# Designing a nanobody against transcription elongation factor SPT5

Target SPT5 sequence: AMGSETASGVDVGGQHEWGELVQLDPQTVGVIVRLERETFQVLNMYGKVVTVRHQAVTRKKDNRFAVALDSEQNNIHVKDIVKVIDGPHSGREGEIRHLFRSFAFLHCKKLVENGGMFVCKTRHLVLAG

Starting nanobody, numbered sequentially: QVQLQESGGGLVQPGGSLRLSCAASGRIRGINAMSWFRQAPGKEREFVATAAWDEDDTFYADSVQGRFTVSRDNAKNTVYLQMNSLKPEDTAVYYCAIHVIDSGGKRRNYWGQGTQVTVSS

Predicted structure:
């Protein structure tokens, strides 16, 4: 659908990409894991994939300098490699792509589901590096 | 080696303002960003705000967006947090953190000892 910005420039709303952090509602964020013609599939911070219309999400400004504490009180940062030691993803390793509150969105190249994206509580992680 | 000293905390009424400062000293190389975190009794430490060091980029927690402003003075290795429209929910110990990338590319954080902010009627 045409937006109001077509007269003044390119509407960047159509430039959402896989792995992008988005706001789903005032208290919930998620990561785009599939882009379809009129909808996104978004993995929310609680581990559920929801289908939303493109217009229903906004880009969340991602703090690339984010830091959290892992299960052993180590600092963990965006781009760190971590191992999951508790919860449904226990035993998995991943690279931190986003940190939001007590949640980490992680990427594992070997995982086919959601293109390799999954989410864990930071307390269930240990720094692997 | 790196020392961080927060100041500016205190007791203030709801709706009031405070300005926090955090000065970094010692041998500091590779500063990437300076941040504020807070921790209320019985709660986990939570992110408040970040100022990128070599850019005019800033980041805020949703709970403080529009009320708090982070800024920096690179010459003094100092970050500031202007806190306006304070609420009792803002009561916490506020910590300064500095994010550095060392010569080997390893990310490190250094933390201050904290300054108490109490918002009470």
């Amino acid at each position: 659908a045409m937006g109001s910005e077509t007269a003044s420039g390119v509407d960047v709303g159509g430039q959402h990409e896989w792995g992008e952090l988005v706001q789903l509602d005032p208290q919930t964020v998620g990561v785009i894991v599939r882009l379809e013609r009129e909808t996104f599939q978004v993995l929310n911070m609680y581990g559920k994939v929801v289908t939303v219309r493109h217009q229903a999400v906004t880009r969340k400004k991602d703090n690339r300098f984010a830091v959290a504490l892992d299960s052993e009180q180590n600092n963990i940062h965006v781009k760190d490699i971590v191992k999951v030691i508790d919860g449904p993803h226990s035993g998995r390793e991943g690279e931190i792509r986003h940190l939001f509150r007590s949640f980490a969105f992680l990427h594992c190249k070997k995982l086919v589901e959601n293109g390799g994206m999954f989410v864990c509580k930071t307390r269930h992680l240990v720094l692997a590096g | 080696q790196v020392q961080l000293q927060e100041s500016g905390g205190g007791l203030v009424q709801p709706g009031g303002s405070l300005r926090l400062s955090c000065a970094a000293s010692g041998r500091i190389r590779g500063i990437n960003a300076m941040s504020w975190f807070r921790q209320a009794p019985g709660k986990e430490r939570e992110f408040v705000a970040t100022a990128a060091w070599d850019e005019d980029d800033t980041f805020y927690a949703d709970s403080v967006q529009g009320r708090f402003t982070v800024s920096r003075d690179n010459a003094k290795n100092t970050v500031y947090l202007q806190m306006n429209s304070l609420k009792p929910e803002d009561t916490a110990v506020y910590y300064c953190a500095i994010h550095v990338i060392d010569s080997g590319g390893k990310r490190r954080n250094y933390w201050g000892q904290g300054t108490q902010v109490t918002v009470s009627s």

All structures and binding effects here are computed, not measured.

## 1. N32D/E55D/H99R

Does N32D/E55D/H99R damage the interface?

Prediction: No, it likely benefits binding, and this variant becomes the incumbent. In the binder's CDR3, His99 only grazes target Phe65, whereas the longer Arg99 rests against it and hydrogen-bonds to the target's Arg64 backbone. Asp32 in CDR1 still contacts target Phe65, and Asp55 in CDR2 keeps the salt bridge to target Arg64. The new contacts may explain the gain, but no replacement is tested alone.

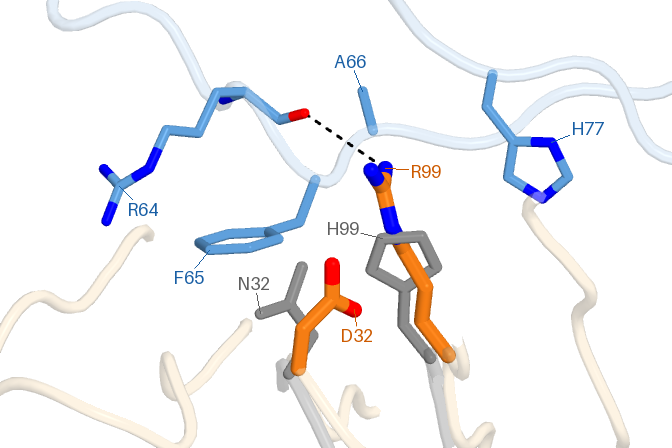
H99R and N32D near target Arg64 and Phe65, with old side chains gray, new ones orange and target residues blue. These views use one predicted model apiece and draw its polar contacts as dashes; some don't hold up in repeat predictions, and the text doesn't count them.

## 2. T50A

Does T50A give the target a stronger partner than the incumbent?

Prediction: No, a far weaker one. Thr50 in CDR2 hydrogen-bonds to target Asn63 and lies against Phe65. Alanine has no hydroxyl and hardly reaches the ring. Binder Asn109 also leaves target Val67, and new contacts from binder Phe47 and Phe59 apparently cannot compensate.

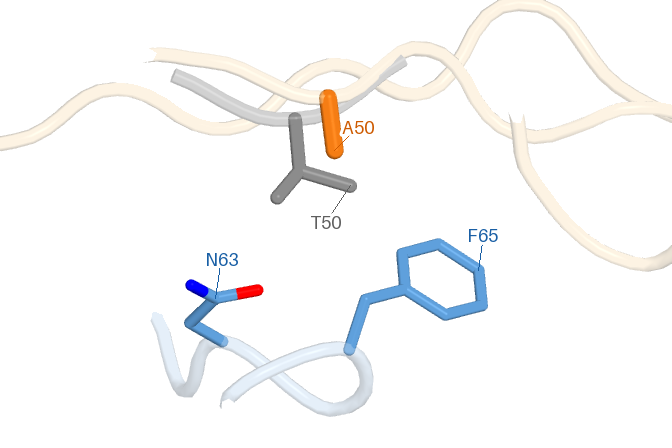
T50A beside target Asn63 and Phe65.

## 3. F59A/R107Q/N109Y

What does F59A/R107Q/N109Y do to affinity?

Prediction: It reduces it sharply. In the incumbent, Phe59 in CDR2 covers target Lys61, Asp62, Asn63 and Phe65. In CDR3, Arg107 pairs with target Asp80 and Asn109 touches target Val67. The variant cannot be placed reliably, so its contacts are unknown; losing a ring and a charge may both matter.

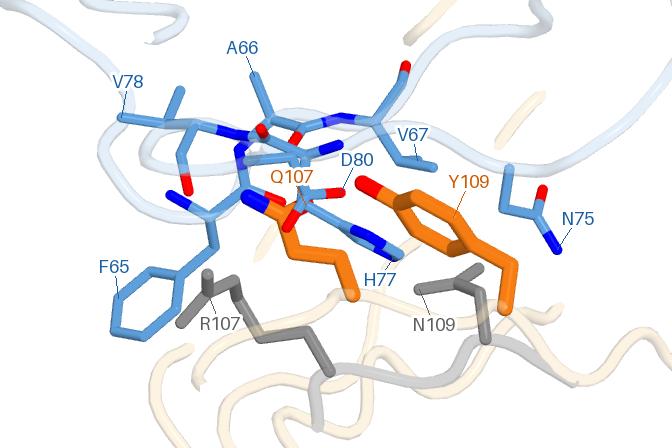
R107Q and N109Y laid onto the incumbent's pose, near target Val67, His77 and Asp80.

## 4. D55I/T58S/F59A

Is D55I/T58S/F59A harmful to the interface?

Prediction: Yes, binding likely suffers badly. Isoleucine cannot reproduce Asp55's salt bridge to target Arg64, and Phe59's ring is again removed. Serine could in principle keep Thr58's backbone hydrogen bond to target Lys61, but the binding position is too uncertain to tell.

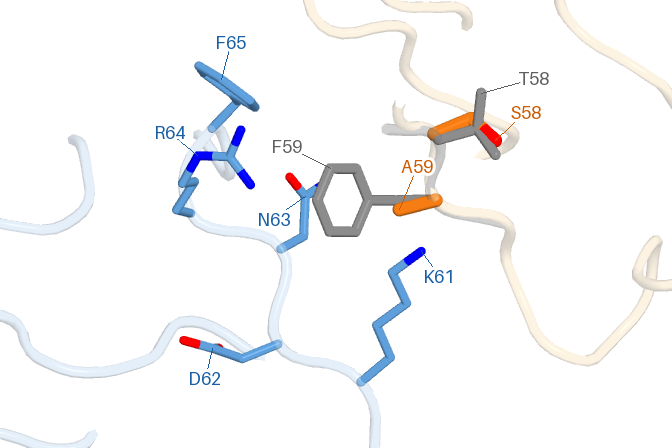
F59A and T58S laid onto the incumbent's pose, beside target Lys61 through Phe65.

## 5. T50H/D55E/D57G

Does the target gain a stronger partner with T50H/D55E/D57G?

Prediction: No, a weaker one. The binder sits differently, with His50 against target Phe65 and Val67 and Glu55 still paired with target Arg64. Thr50's hydrogen bond disappears, as do the salt bridges from Asp57 in CDR2 to target Lys61 and Arg64. Either loss could contribute.

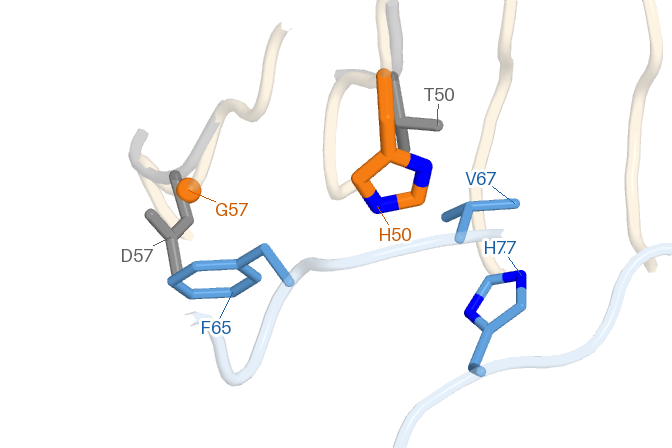
T50H and D57G near target Phe65 and Val67, with the old binder laid onto the new pose.

## 6. N109S

How does N109S affect affinity?

Prediction: It raises it, and this variant becomes the incumbent. Binder Asn109 leans on target Val67. Ser109 instead nestles against target Asn75, bonds to it through a backbone hydrogen bond, and also hydrogen-bonds to His77. A smaller polar side chain seems to fit these strand residues better.

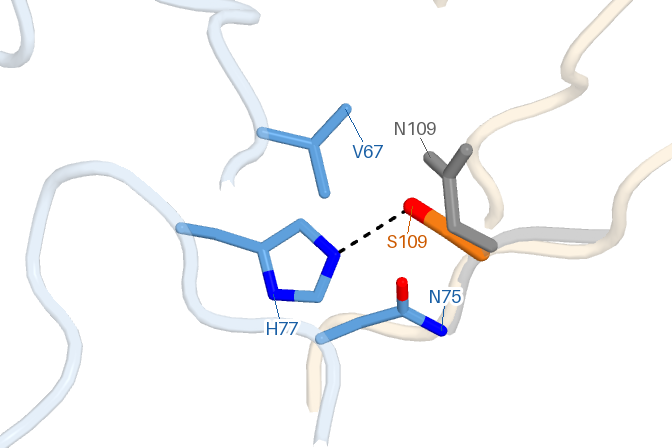
N109S among target Val67, Asn75 and His77.

## 7. A33L/A52E/D57N

Does A33L/A52E/D57N hurt the interface?

Prediction: Yes, binding likely suffers greatly. Binder Ala33 in CDR1 and Ala52 in CDR2 both touch target Phe65. In the variant's altered pose, Leu33 and Glu52 reach target His77, while neutral Asn57 lies against Phe65 without Asp57's salt bridges. Crowding and lost charge are both plausible causes.

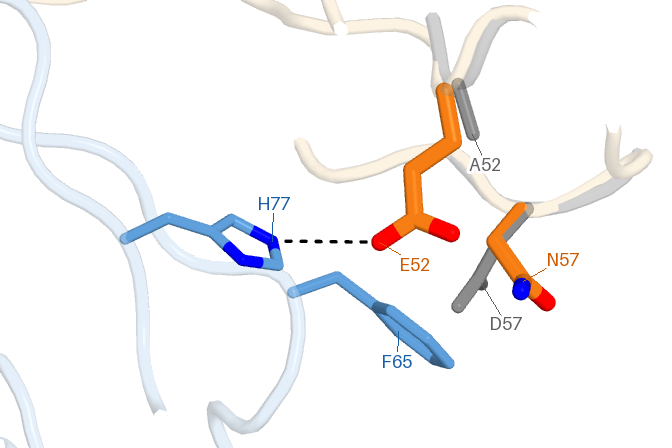
A52E and D57N near target Phe65 and His77, with the old binder laid onto the new pose.

## 8. A52K/D57N/S109I

Does A52K/D57N/S109I make a stronger partner than the incumbent?

Prediction: No, a weaker one. The pose shifts, leaving binder Lys52 and Asn57 against target Phe65, and Ile109 against target Asn74 and Asn75. Asp57's salt bridges and Ser109's hydrogen bonds are gone, suggesting that the new packing is a poor substitute.

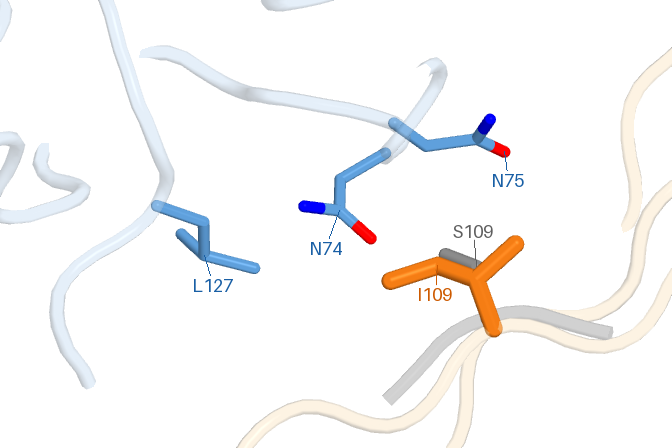
S109I near target Asn74 and Asn75, with the old binder laid onto the new pose.

## 9. R99E

What happens to affinity with R99E?

Prediction: It falls. Binder Glu99 abandons the target's Arg64 backbone and Phe65 for Val67 and a hydrogen bond to His77. Binder Arg107 also loses its hold on target Val78, Lys79 and Asp80, so the cost of reversing the charge may extend along CDR3.

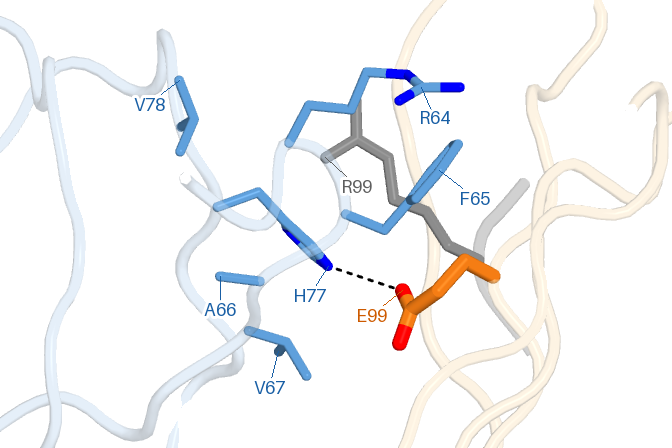
R99E near target Arg64, Phe65, Val67 and His77.

## 10. D55Q/F59T/R107Q

Does D55Q/F59T/R107Q compromise the interface?

Prediction: Yes, binding likely suffers severely. The glutamines lack the charges that pair binder Asp55 with target Arg64 and binder Arg107 with target Asp80, and threonine offers less surface than Phe59. No dependable pose emerges, and the three effects cannot be separated.

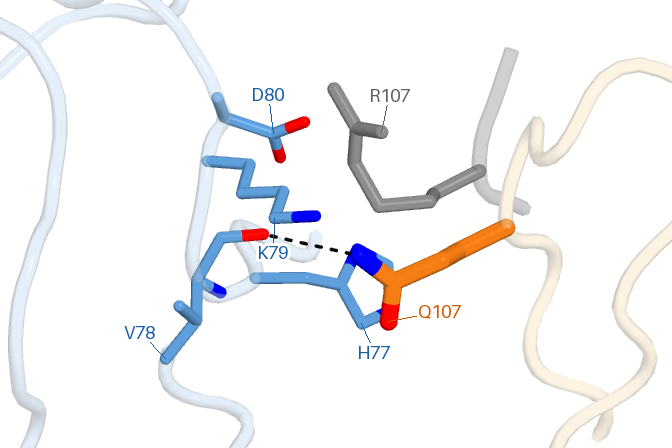
R107Q beside target His77 through Asp80.

## 11. T50I

Is the binder a stronger partner with T50I?

Prediction: No, a much weaker one. Isoleucine keeps the contact with target Phe65 but loses the hydrogen bond to Asn63. Binder Arg99 gains a bond to the target's Phe65 backbone, apparently not enough. Together with T50A, this points to threonine's hydroxyl as the important feature.

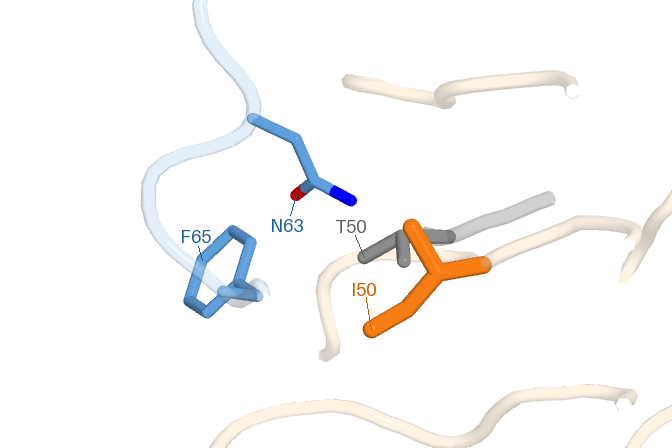
T50I beside target Asn63 and Phe65.

## 12. R107L

What does R107L do to affinity?

Prediction: It reduces it greatly. Binder Arg107 lies along target His77 and Lys79, hydrogen-bonds to the Val78 backbone and forms a salt bridge with Asp80. Leucine keeps only the His77 contact, despite which a salt bridge appears elsewhere, between binder Glu44 and target Arg123. Arginine's reach and charged tip both seem valuable.

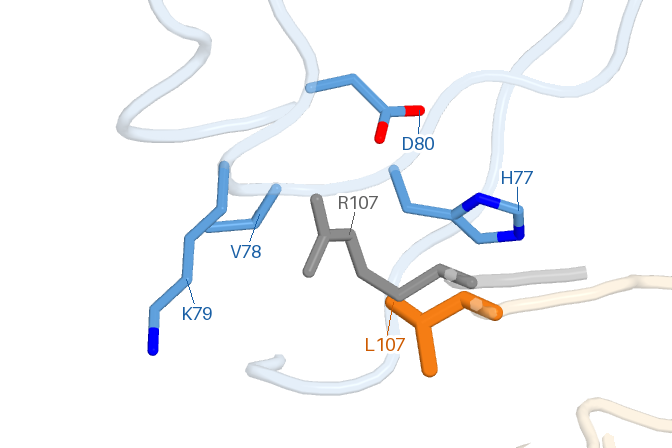
R107L beside target His77 through Asp80.

## 13. T50Q/R99K/R107K

Does T50Q/R99K/R107K damage the interface?

Prediction: Yes, binding likely suffers heavily. The lysines keep the binder's charge but offer fewer hydrogen-bonding arrangements than arginine for the target's Arg64 and Val78 backbones. Glutamine may be too long to replace Thr50 beside target Asn63. Without a trustworthy pose, these remain guesses.

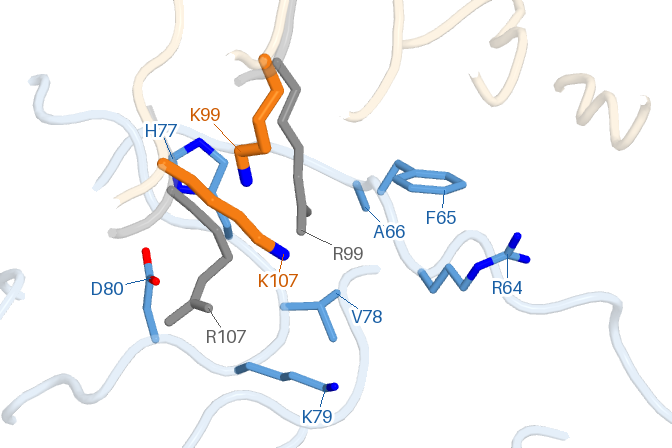
R99K and R107K laid onto the incumbent's pose, near target Arg64, Phe65, Val78 and Asp80.

## 14. D55S/R99F/R108Y

Does D55S/R99F/R108Y give the target a stronger partner?

Prediction: No, a far weaker one. Binder Phe99 contacts target Phe65, Val67 and His77 but drops the bond to Arg64's backbone. Ser55 loses its salt bridge, and Tyr108, like Arg108, only brushes target His77. Binder Arg45 and Arg107 find new contacts, but Thr50, Asp57 and Arg107 lose their links to target Asn63, Lys61 and Asp80, respectively. These polar losses probably outweigh the gains.

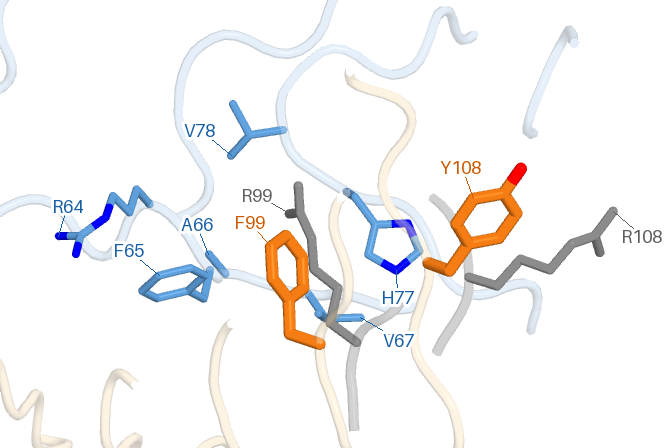
R99F and R108Y near target Phe65, Val67 and His77.

## 15. R108L

How does R108L affect affinity?

Prediction: It leaves it about the same, and the incumbent stays. Arginine and leucine at this CDR3 position both just skim target His77, which may be why the charge matters little.

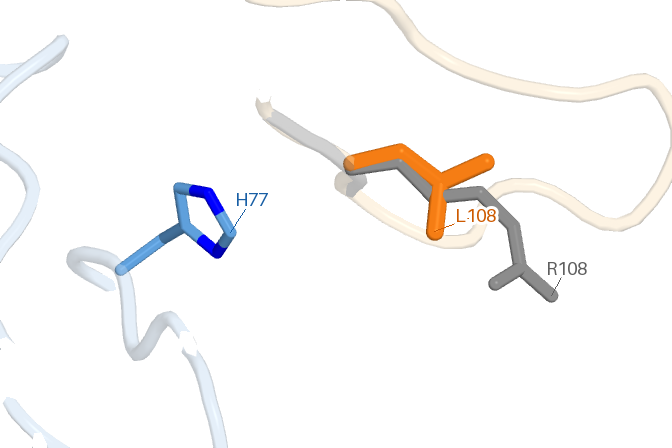
R108L beside target His77.

## What the predictions favor

The best design is variant 6, which carries N32D/E55D/H99R/N109S and is predicted to bind far better than the starting nanobody.

Final sequence: QVQLQESGGGLVQPGGSLRLSCAASGRIRGIDAMSWFRQAPGKEREFVATAAWDDDDTFYADSVQGRFTVSRDNAKNTVYLQMNSLKPEDTAVYYCAIRVIDSGGKRRSYWGQGTQVTVSS

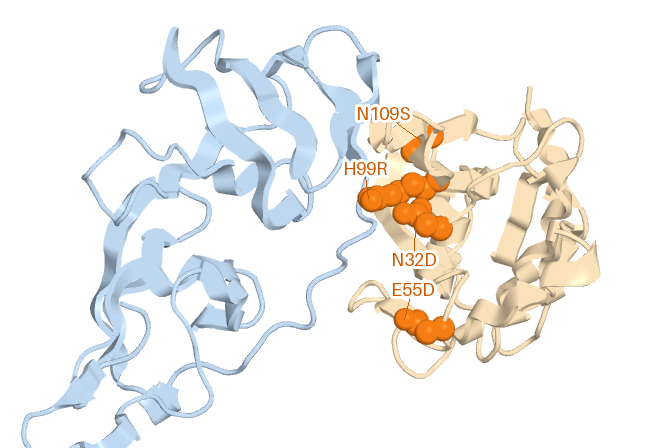
The final complex, with the target pale blue, the binder pale orange and side chains that differ from the start as orange spheres.

Along the target's Lys60 to Phe65 loop, the predictions favor acidic binder residues at 55, 57 and 62 facing the basic side chains, threonine at 50 for Asn63, and arginine at 99 for the Arg64 backbone. Binder Asp32, Ala33, Ala52 and Phe59 gather around target Phe65, while framework Phe37 and Trp111 cover target Val67. Further along, the favored residues are a small, polar serine at 109 for target Asn75 and His77, and arginine at 107 for target Val78 and Asp80.

Single replacements argue against nonpolar side chains at 50 and 107 and against an acid at 99, whereas 108 tolerates leucine. Removing Phe59's ring, neutralizing 55 or 57, and enlarging 33 or 52 also look best avoided, though these are tested only in combination.